# Shaping a minibinder against a photolyase/cryptochrome domain protein

A phenylalanine sat at the very end of the target chain, with side chains from the binder gathered around its ring. It marked one edge of a largely hydrophobic site on a photolyase/cryptochrome alpha/beta domain-containing protein. All structures and outcomes described here were predicted by a model, and none came from an experiment.

Target: MQLIWLRNDLRVHDNTALAAACSRGPTLAVWLVSPGQWLAHDDAPCKVDFWLRNLHSLRQSLDALNIPLLIVHADQWADAPRVLLALCRQHAVSTVHLNEEYGVHEQRRDQAVQQALRQADIQVFSQFRKVCYERLHLGLPSRVSAPAAQARLAIASDTVPTQVAGFETPPDALRTLWPAGEDEAARRLARFVDEAIEDYPVQRDLPAVPGTSQLSAYLAAGVISPRQCLHAALACNF

Starting minibinder: SGRKIRFIDLAFRFAFQYIMDLFQDVDEAVLREVQRRFQRVADELVRRVERGEPLTREEVIEAVKRAIHDAIEELEEYERQ

The two are predicted to dock like this:
């Protein structure tokens, strides 16, 4: 059994760790609910709500691939090694796959998980964004296709919660402004690129990230990738 | 044309977005220097278009590849310190 540990990569397209897991064998997915960690880091309730709504959309995409999605409580990231080890034992997981995150706290979490799983003879495969670039030798990173559907597993997906204690539901207007889903993110990218090329005045100052504010929430949750954005721009007529 | 200029601006905007994704823990001042270098490359390509000089899509893509490559080398060197 392969396990994909999803974090800020709530998509099936251009998901290197998901593709790698599916290429090795039967795959199940997990996402950790960590409300104590989120409170300690002052994560906004609207960010938590957006994660949950995108996770609900992602579950539908994973169901189409016959990949069960498990929603597991690990109040703090310090609990992740214990929780993931128990999950791996329950489902006879041989390998855990993840896309590398570069934050100090995320790296400490991932190192602690890797150490605990390695002691139990469970492999951890991290997909390095920099390594993929170097192996291609040419500077433009290749996108990864969504995996093919697998055979059904005798494991049911968990229900994605609609809210988490300590994180209020945002106003309906905010939810309407930022609809969830990988398809919605793709439509926003296409519209943004088309409008930027065809009809808007040229701006002479090259942007910091704020120039892509329409996409920022989707990028932060990993519903869309920076590689997808770059490729969409370069695909336009010159 | 304005289309070529907008293409250049968008391509380098997303190229820098990609660099920020790879180097989330690098000092903001260092990333700002990379951004300025991207802006200088993009500005030179824009000046070629404004002067009516020939410029192909493939030349812009190659400039983007080179800017990404140089940025990764610079930022990896910085991280080793």
């Amino acid at each position: 059994m392969q396990l994909i540990w999803l974090r800020n990569d709530l998509r099936v397209h251009d998901n290197t760790a998901l593709a790698a897991a599916c290429s090795r064998g039967p795959t199940l997915a997990v996402w950790l609910v960590s409300p104590g960690q989120w409170l300690a880091h002052d994560d906004a309730p609207c960010k938590v709500d957006f994660w949950l709504r995108n996770l609900h959309s992602l579950r539908q995409s994973l169901d189409a691939l016959n990949i069960p999605l498990l929603i597991v409580h690990a109040d703090q990231w310090a609990d992740a090694p214990r929780v993931l080890l128990a999950l791996c034992r329950q489902h006879a997981v041989s390998t855990v796959h993840l896309n590398e995150e570069y934050g100090v706290h995320e790296q400490r979490r991932d190192q602690a998980v890797q150490q605990a799983l390695r002691q139990a003879d469970i492999q951890v495969f991290s997909q390095f964004r920099k390594v993929c670039y170097e192996r291609l030798h040419l500077g433009l990173p290749s996108r990864v296709s969504a995996p093919a559907a697998q055979a059904r597993l005798a494991i049911a997906s968990d229900t994605v919660p609609t809210q988490v204690a300590g994180f209020e539901t945002p106003p309906d207007a905010l939810r309407t402004l930022w609809p969830a889903g990988e398809d919605e993110a793709a439509r926003r990218l296409a519209r943004f690129v088309d409008e930027a090329i065809e009809d808007y005045p040229v701006q002479r100052d090259l942007p910091a990230v704020p120039g892509t504010s329409q996409l920022s929430a989707y990028l932060a949750a990993g519903v869309i990738s920076p590689r997808q954005c770059l490729h969409a721009a370069l695909a336009c007529n010159f | 044309s304005g289309r070529k200029i907008r293409f250049i601006d968008l391509a380098f905007r997303f190229a820098f977005q990609y660099i920020m994704d790879l180097f989330q823990d690098v000092d903001e001042a260092v990333l700002r220097e990379v951004q300025r270098r991207f802006q200088r490359v993009a500005d030179e390509l824009v000046r070629r278009v404004e002067r009516g000089e020939p410029l192909t899509r493939e030349e812009v893509i190659e400039a983007v590849k080179r800017a990404i490559h140089d940025a990764i080398e610079e930022l990896e060197e910085y991280e080793r310190q």

That phenylalanine was F238. The binder's first helix ran from it past the target's I197, A233 and F192 to R129, while the third helix reached across L234 and Y133 to K130. Every residue below with a number above 100 belongs to the target, and the rest belong to the binder. Each mutant was built on the template, meaning the best design so far.

## Around R204 and Y133

The first mutant, K4→A/F12→L/Q39→E/L55→M, was predicted to destabilize the complex. A4 still met the target's F238, but M55 only grazed it and V60 lost contact with it. E39 also loosened the packing that Q39 had made on L206, while position 12 had no steady contact either way. Either loosened patch could explain the decline, and the template was retained.

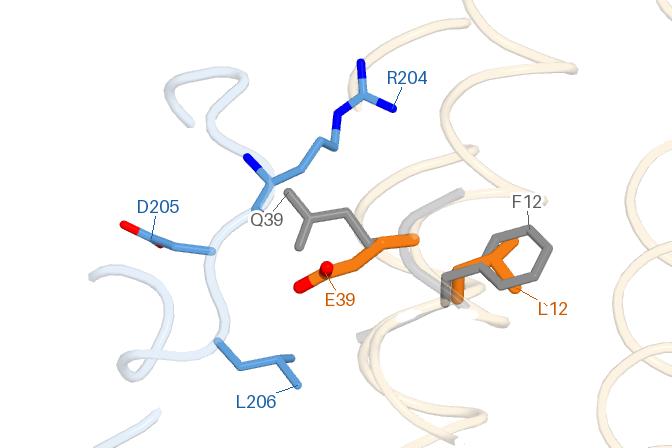
Q39→E and F12→L, with old side chains in gray, new ones in orange and the target's R204, D205 and L206 in blue. Each close-up shows one of several predicted models, with close polar atoms joined by dashes; only those that persist from model to model count as bonds in the text.

I72→L left computed binding about level and was not kept. Leucine rested on the target's Y133 as isoleucine had, suggesting that this ring accepted either branched hydrocarbon.

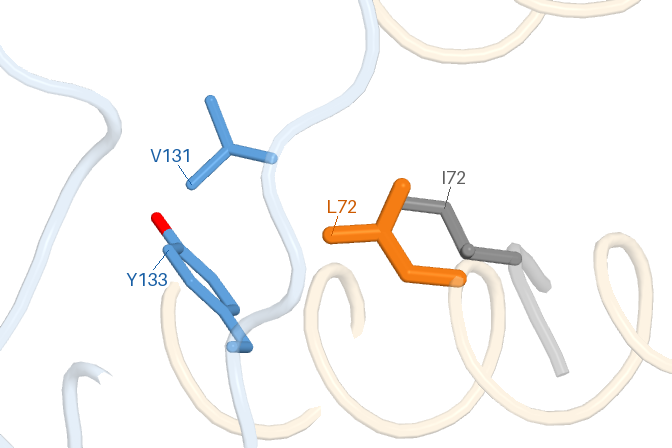
I72→L beside the target's V131 and Y133.

## Along the first helix

With Q17→L, computed binding went up. Glutamine had only brushed the target's T212 and L219, whereas leucine settled against L219 and P226. Elsewhere, the binder's I8 picked up F238. Leucine and proline offer nonpolar surfaces, which probably suited a hydrocarbon better than an amide that must shed water to be buried. This mutant became the template.

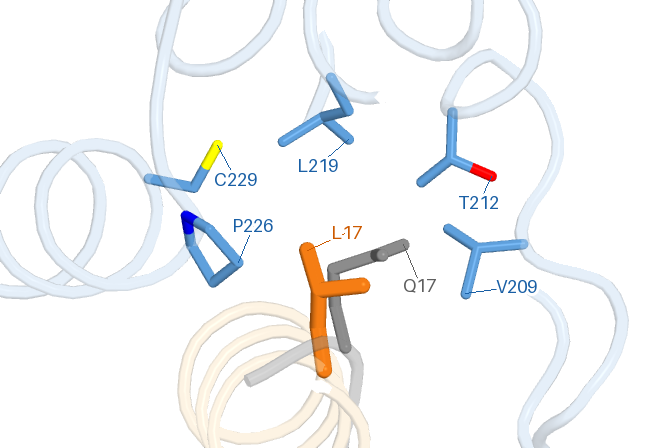
Q17→L among the target's T212, L219, P226 and C229.

D9→Y made no appreciable difference to predicted stability. Aspartate had skimmed the target's V202 and R204, and tyrosine lay against both as well as Q203. The added contacts brought no evident benefit, so D9 stayed.

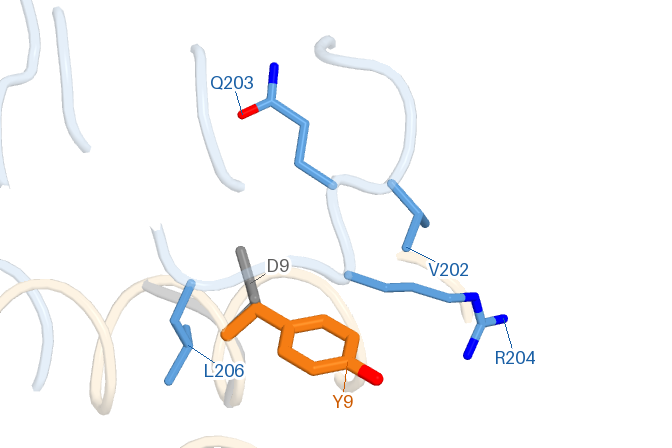
D9→Y with the target's V202, Q203, R204 and L206.

L10→F/D43→T/V46→L/I68→L sent computed binding sharply down. L10 had nestled among the target's F192, V193, A196, I197 and A233, but phenylalanine held only F192 and I197, perhaps because its rigid ring fitted the hollow poorly. The mutant also lost D43's salt bridge to R204 and loosened position 68 from Y133, so the blame could not be assigned to F10 alone.

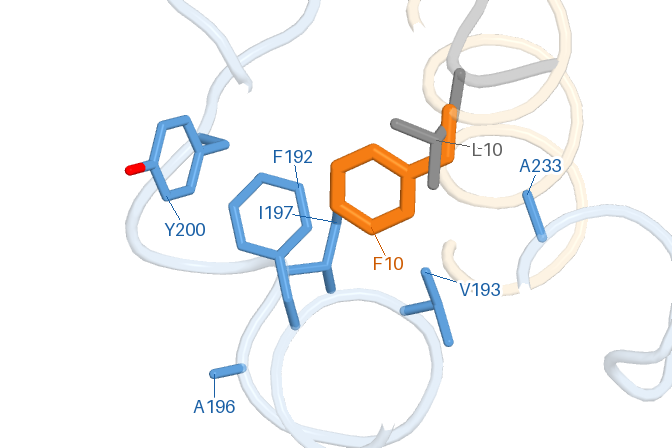
L10→F amid the target's F192, V193, A196, I197 and A233.

Computed binding held steady with D9→E, which was not adopted. Aspartate's faint contacts with V202 and R204 gave way to no lasting contact at all. Together with the tyrosine result, this suggested that position 9 contributed little.

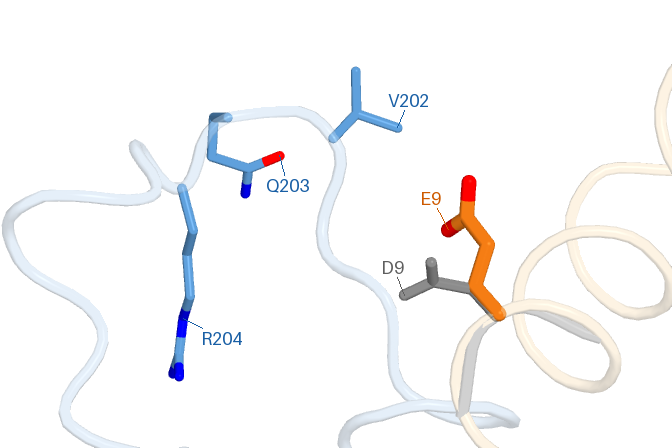
D9→E near the target's V202, Q203 and R204.

## The target's tail and F238

R3→M/A11→V/L22→M/D43→W was predicted to make the complex less stable. R3 had formed a salt bridge with the target's E198 and a hydrogen bond to the backbone of N237. Methionine lay on I197 and F238 but supplied neither polar link. W43 likewise traded a salt bridge for packing on R204, and M22 kept leucine's partners. The polar losses may have outweighed V11's closer fit against A233 and L234.

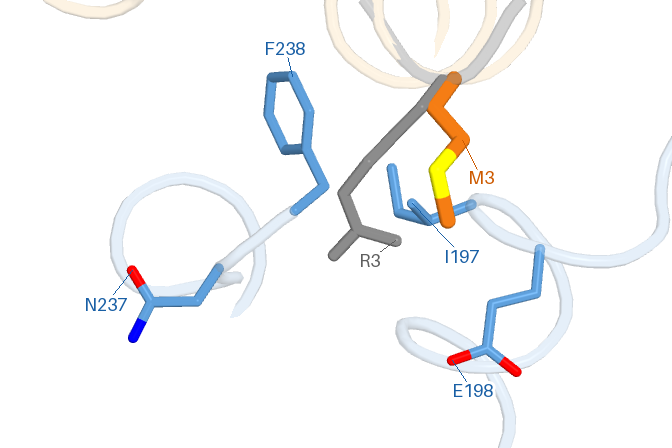
R3→M with the target's I197, E198, N237 and F238.

For K4→G/R57→F/I61→V/K65→L, the predicted destabilization was large. R57 had hydrogen-bonded to the target backbone at L234 and C236, something a phenylalanine side chain cannot do. Positions 4 and 57 both let go of F238, and glycine may also have weakened the first helix. V61 gained packing on L234 and L65 stayed on G139 and L140, evidently too little to compensate.

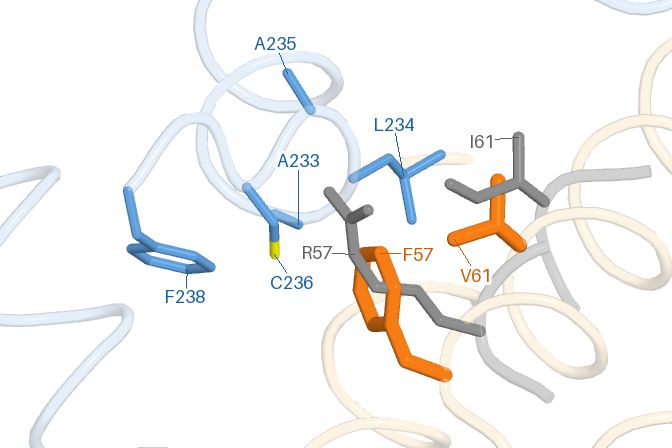
R57→F and I61→V beside the target's L234, A235, C236 and F238.

Computed binding also fell steeply with R3→Y/I8→T/L10→F/E79→M. Y3 preserved the hydrogen bond to N237 but not the salt bridge to E198, and M79 gave up the salt bridge to K130. T8 left F238, while F10 again missed V193 and A233. Lost charge pairing and poorer packing were both plausible causes.

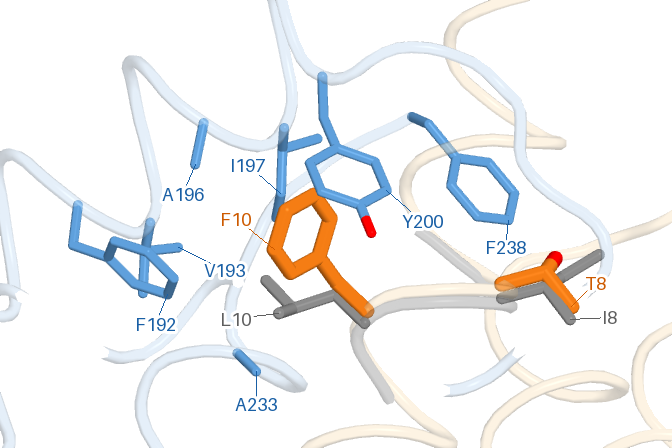
L10→F and I8→T with the target's F192, I197, Y200, A233 and F238.

F7→V/Q39→L/D43→K/L55→R was predicted to destabilize the complex severely. F7 had spanned the target's L234, C236 and F238, whereas the smaller valine met I197 and F238. R57 also lost its hydrogen bond to C236, so the ring may have helped organize this corner. Meanwhile, K43 could not pair with the positively charged R204, although L39 found new packing on L206 and P207.

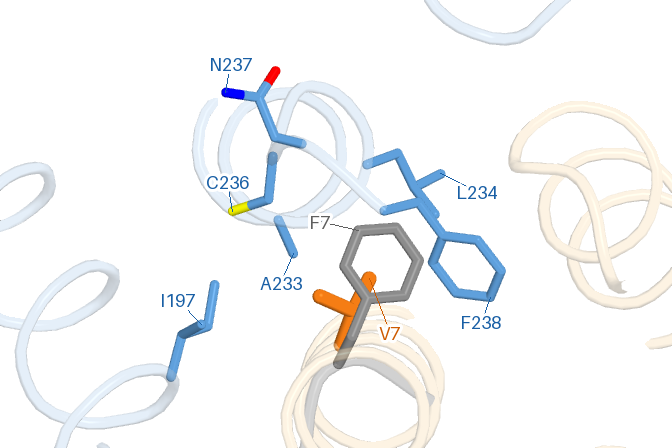
F7→V among the target's I197, L234, C236 and F238.

## The surface around L230

V64→W alone drove computed binding far down. Valine had scarcely reached the target's L230, and tryptophan pressed against L140, L230 and L234. At the same time, the first helix lost the packing of R3 on N237, I8 on F238 and L17 on P226. The bulky ring probably acted as a wedge, gaining local contact while unseating other parts of the binder.

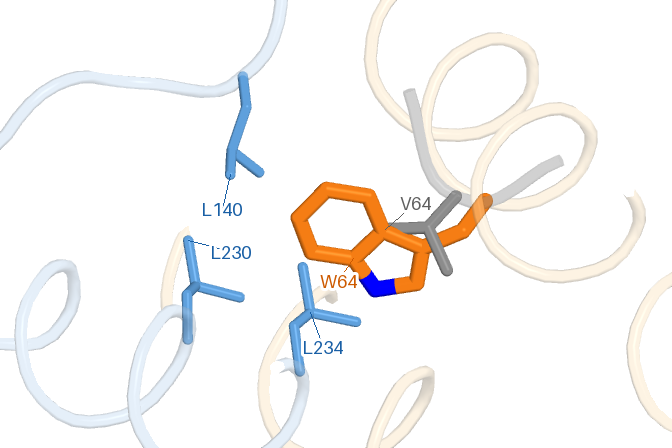
V64→W with the target's L140, L230 and L234.

R6→M/Y18→W/Q35→N/V46→E brought another large drop in computed binding. M6 remained against A196 and I197 but lacked arginine's hydrogen bonds to the backbone of I197 and E198. W18 exchanged R227 for L230, and N35 stayed off the target. A new salt bridge from E46 to R204 did not rescue the mutant, whose trouble may have lain in the missing hydrogen bonds or the larger ring.

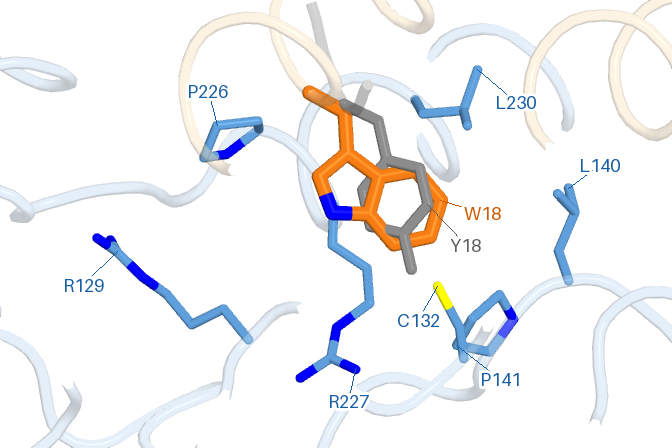
Y18→W near the target's P141, P226, R227 and L230.

## The patch between F192, I197 and the tail

R3→L/F23→Y/Q35→V/Q39→E was predicted to be strongly destabilizing. Like methionine before it, L3 touched I197 and F238 without arginine's links to E198 and N237. E39 also put a negative charge near the target's D205, a likely source of repulsion. Y23 kept the contact with K130 and V35 reached P207, but the binder's I8, L55 and V60 all slipped off F238.

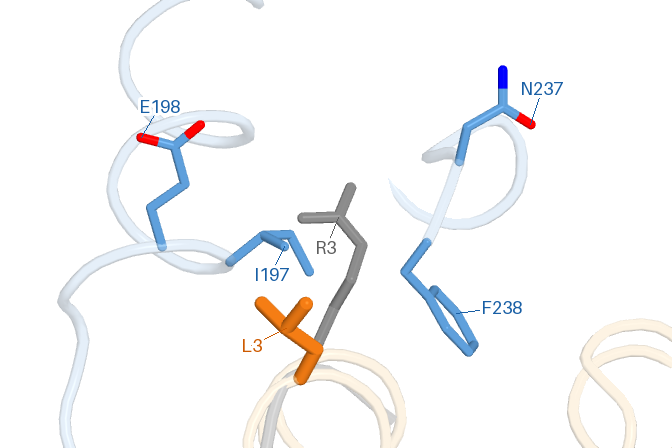
R3→L beside the target's I197, E198, N237 and F238.

K4→R/F7→Y/F14→M/R57→K was predicted to stabilize the complex. Y7 kept phenylalanine's partners, added I197 and made a hydrogen bond to the backbone of L234. K57 preserved the backbone bonds to L234 and C236 and extended them to A235, while R4 stayed on F238. M14 gave up L189 and L215 but held F192, C229, L230 and A233. Better pairing with the target backbone was a plausible reason for the gain, though no replacement was tested alone. All four entered the template.

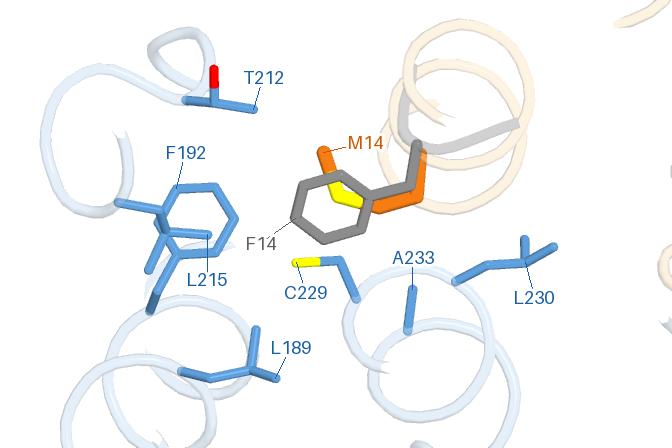
F14→M among the target's F192, L215, C229, L230 and A233.

## The loop near Y102

D25→P left computed binding essentially unchanged, and the template stood. Aspartate had no steady partner, and proline only brushed the target's Y102. The binder's L22 lost its contact with K130 at no apparent net cost.

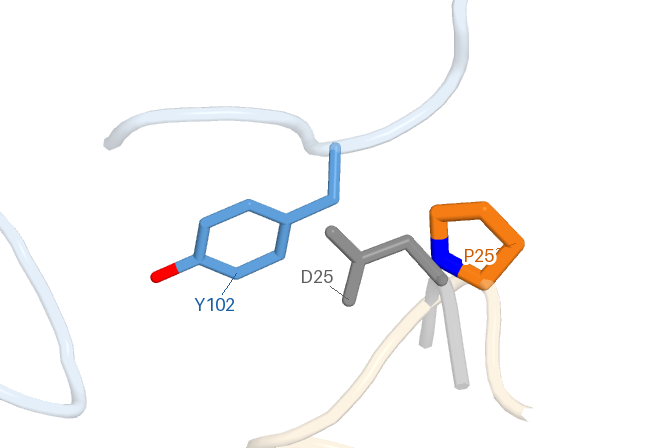
D25→P near the target's Y102.

## What this target wants from a binder

The best design carried K4→R/F7→Y/F14→M/Q17→L/R57→K. Its computed binding was far above that of the starting design, and its interface was modelled with confidence.

Final minibinder: SGRRIRYIDLAFRMAFLYIMDLFQDVDEAVLREVQRRFQRVADELVRRVERGEPLTKEEVIEAVKRAIHDAIEELEEYERQ

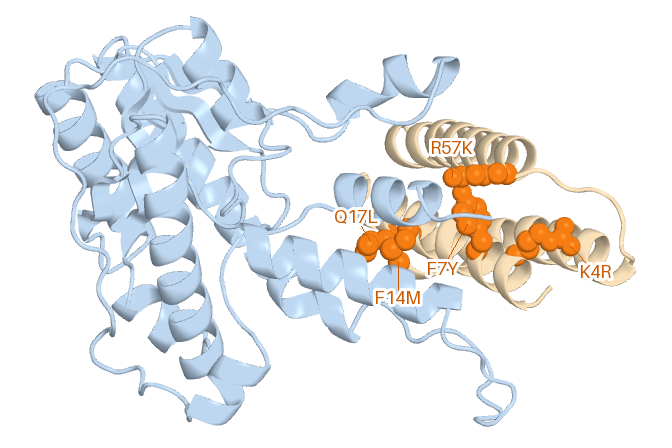
The final complex, with the target in pale blue, the binder in pale orange and side chains that differ from the start as orange spheres.

The predictions favored a stripe of medium-sized hydrophobic side chains on the first helix: L10 among the target's V193, I197 and A233, M14 against F192 and L230, and L17 on L219 and P226. Only leucine at 17 had its benefit isolated.

Near F238, they favored an aromatic ring at position 7 and long, positively charged hydrogen-bond donors at 3 and 57, able to reach E198 or the target backbone. That evidence came from combined replacements. At the other end of the site, the best design kept acidic D21 and E79 paired with the target's R129 and K130. Positions 9, 25 and 72 tolerated what was tried.

The predictions argued against tryptophan at 64 and, less directly, against phenylalanine at 10, valine at 7 and uncharged replacements for the arginines at 3, 6 and 57. Overall, they favored side chains that fitted the hydrophobic surface while preserving the polar links around it.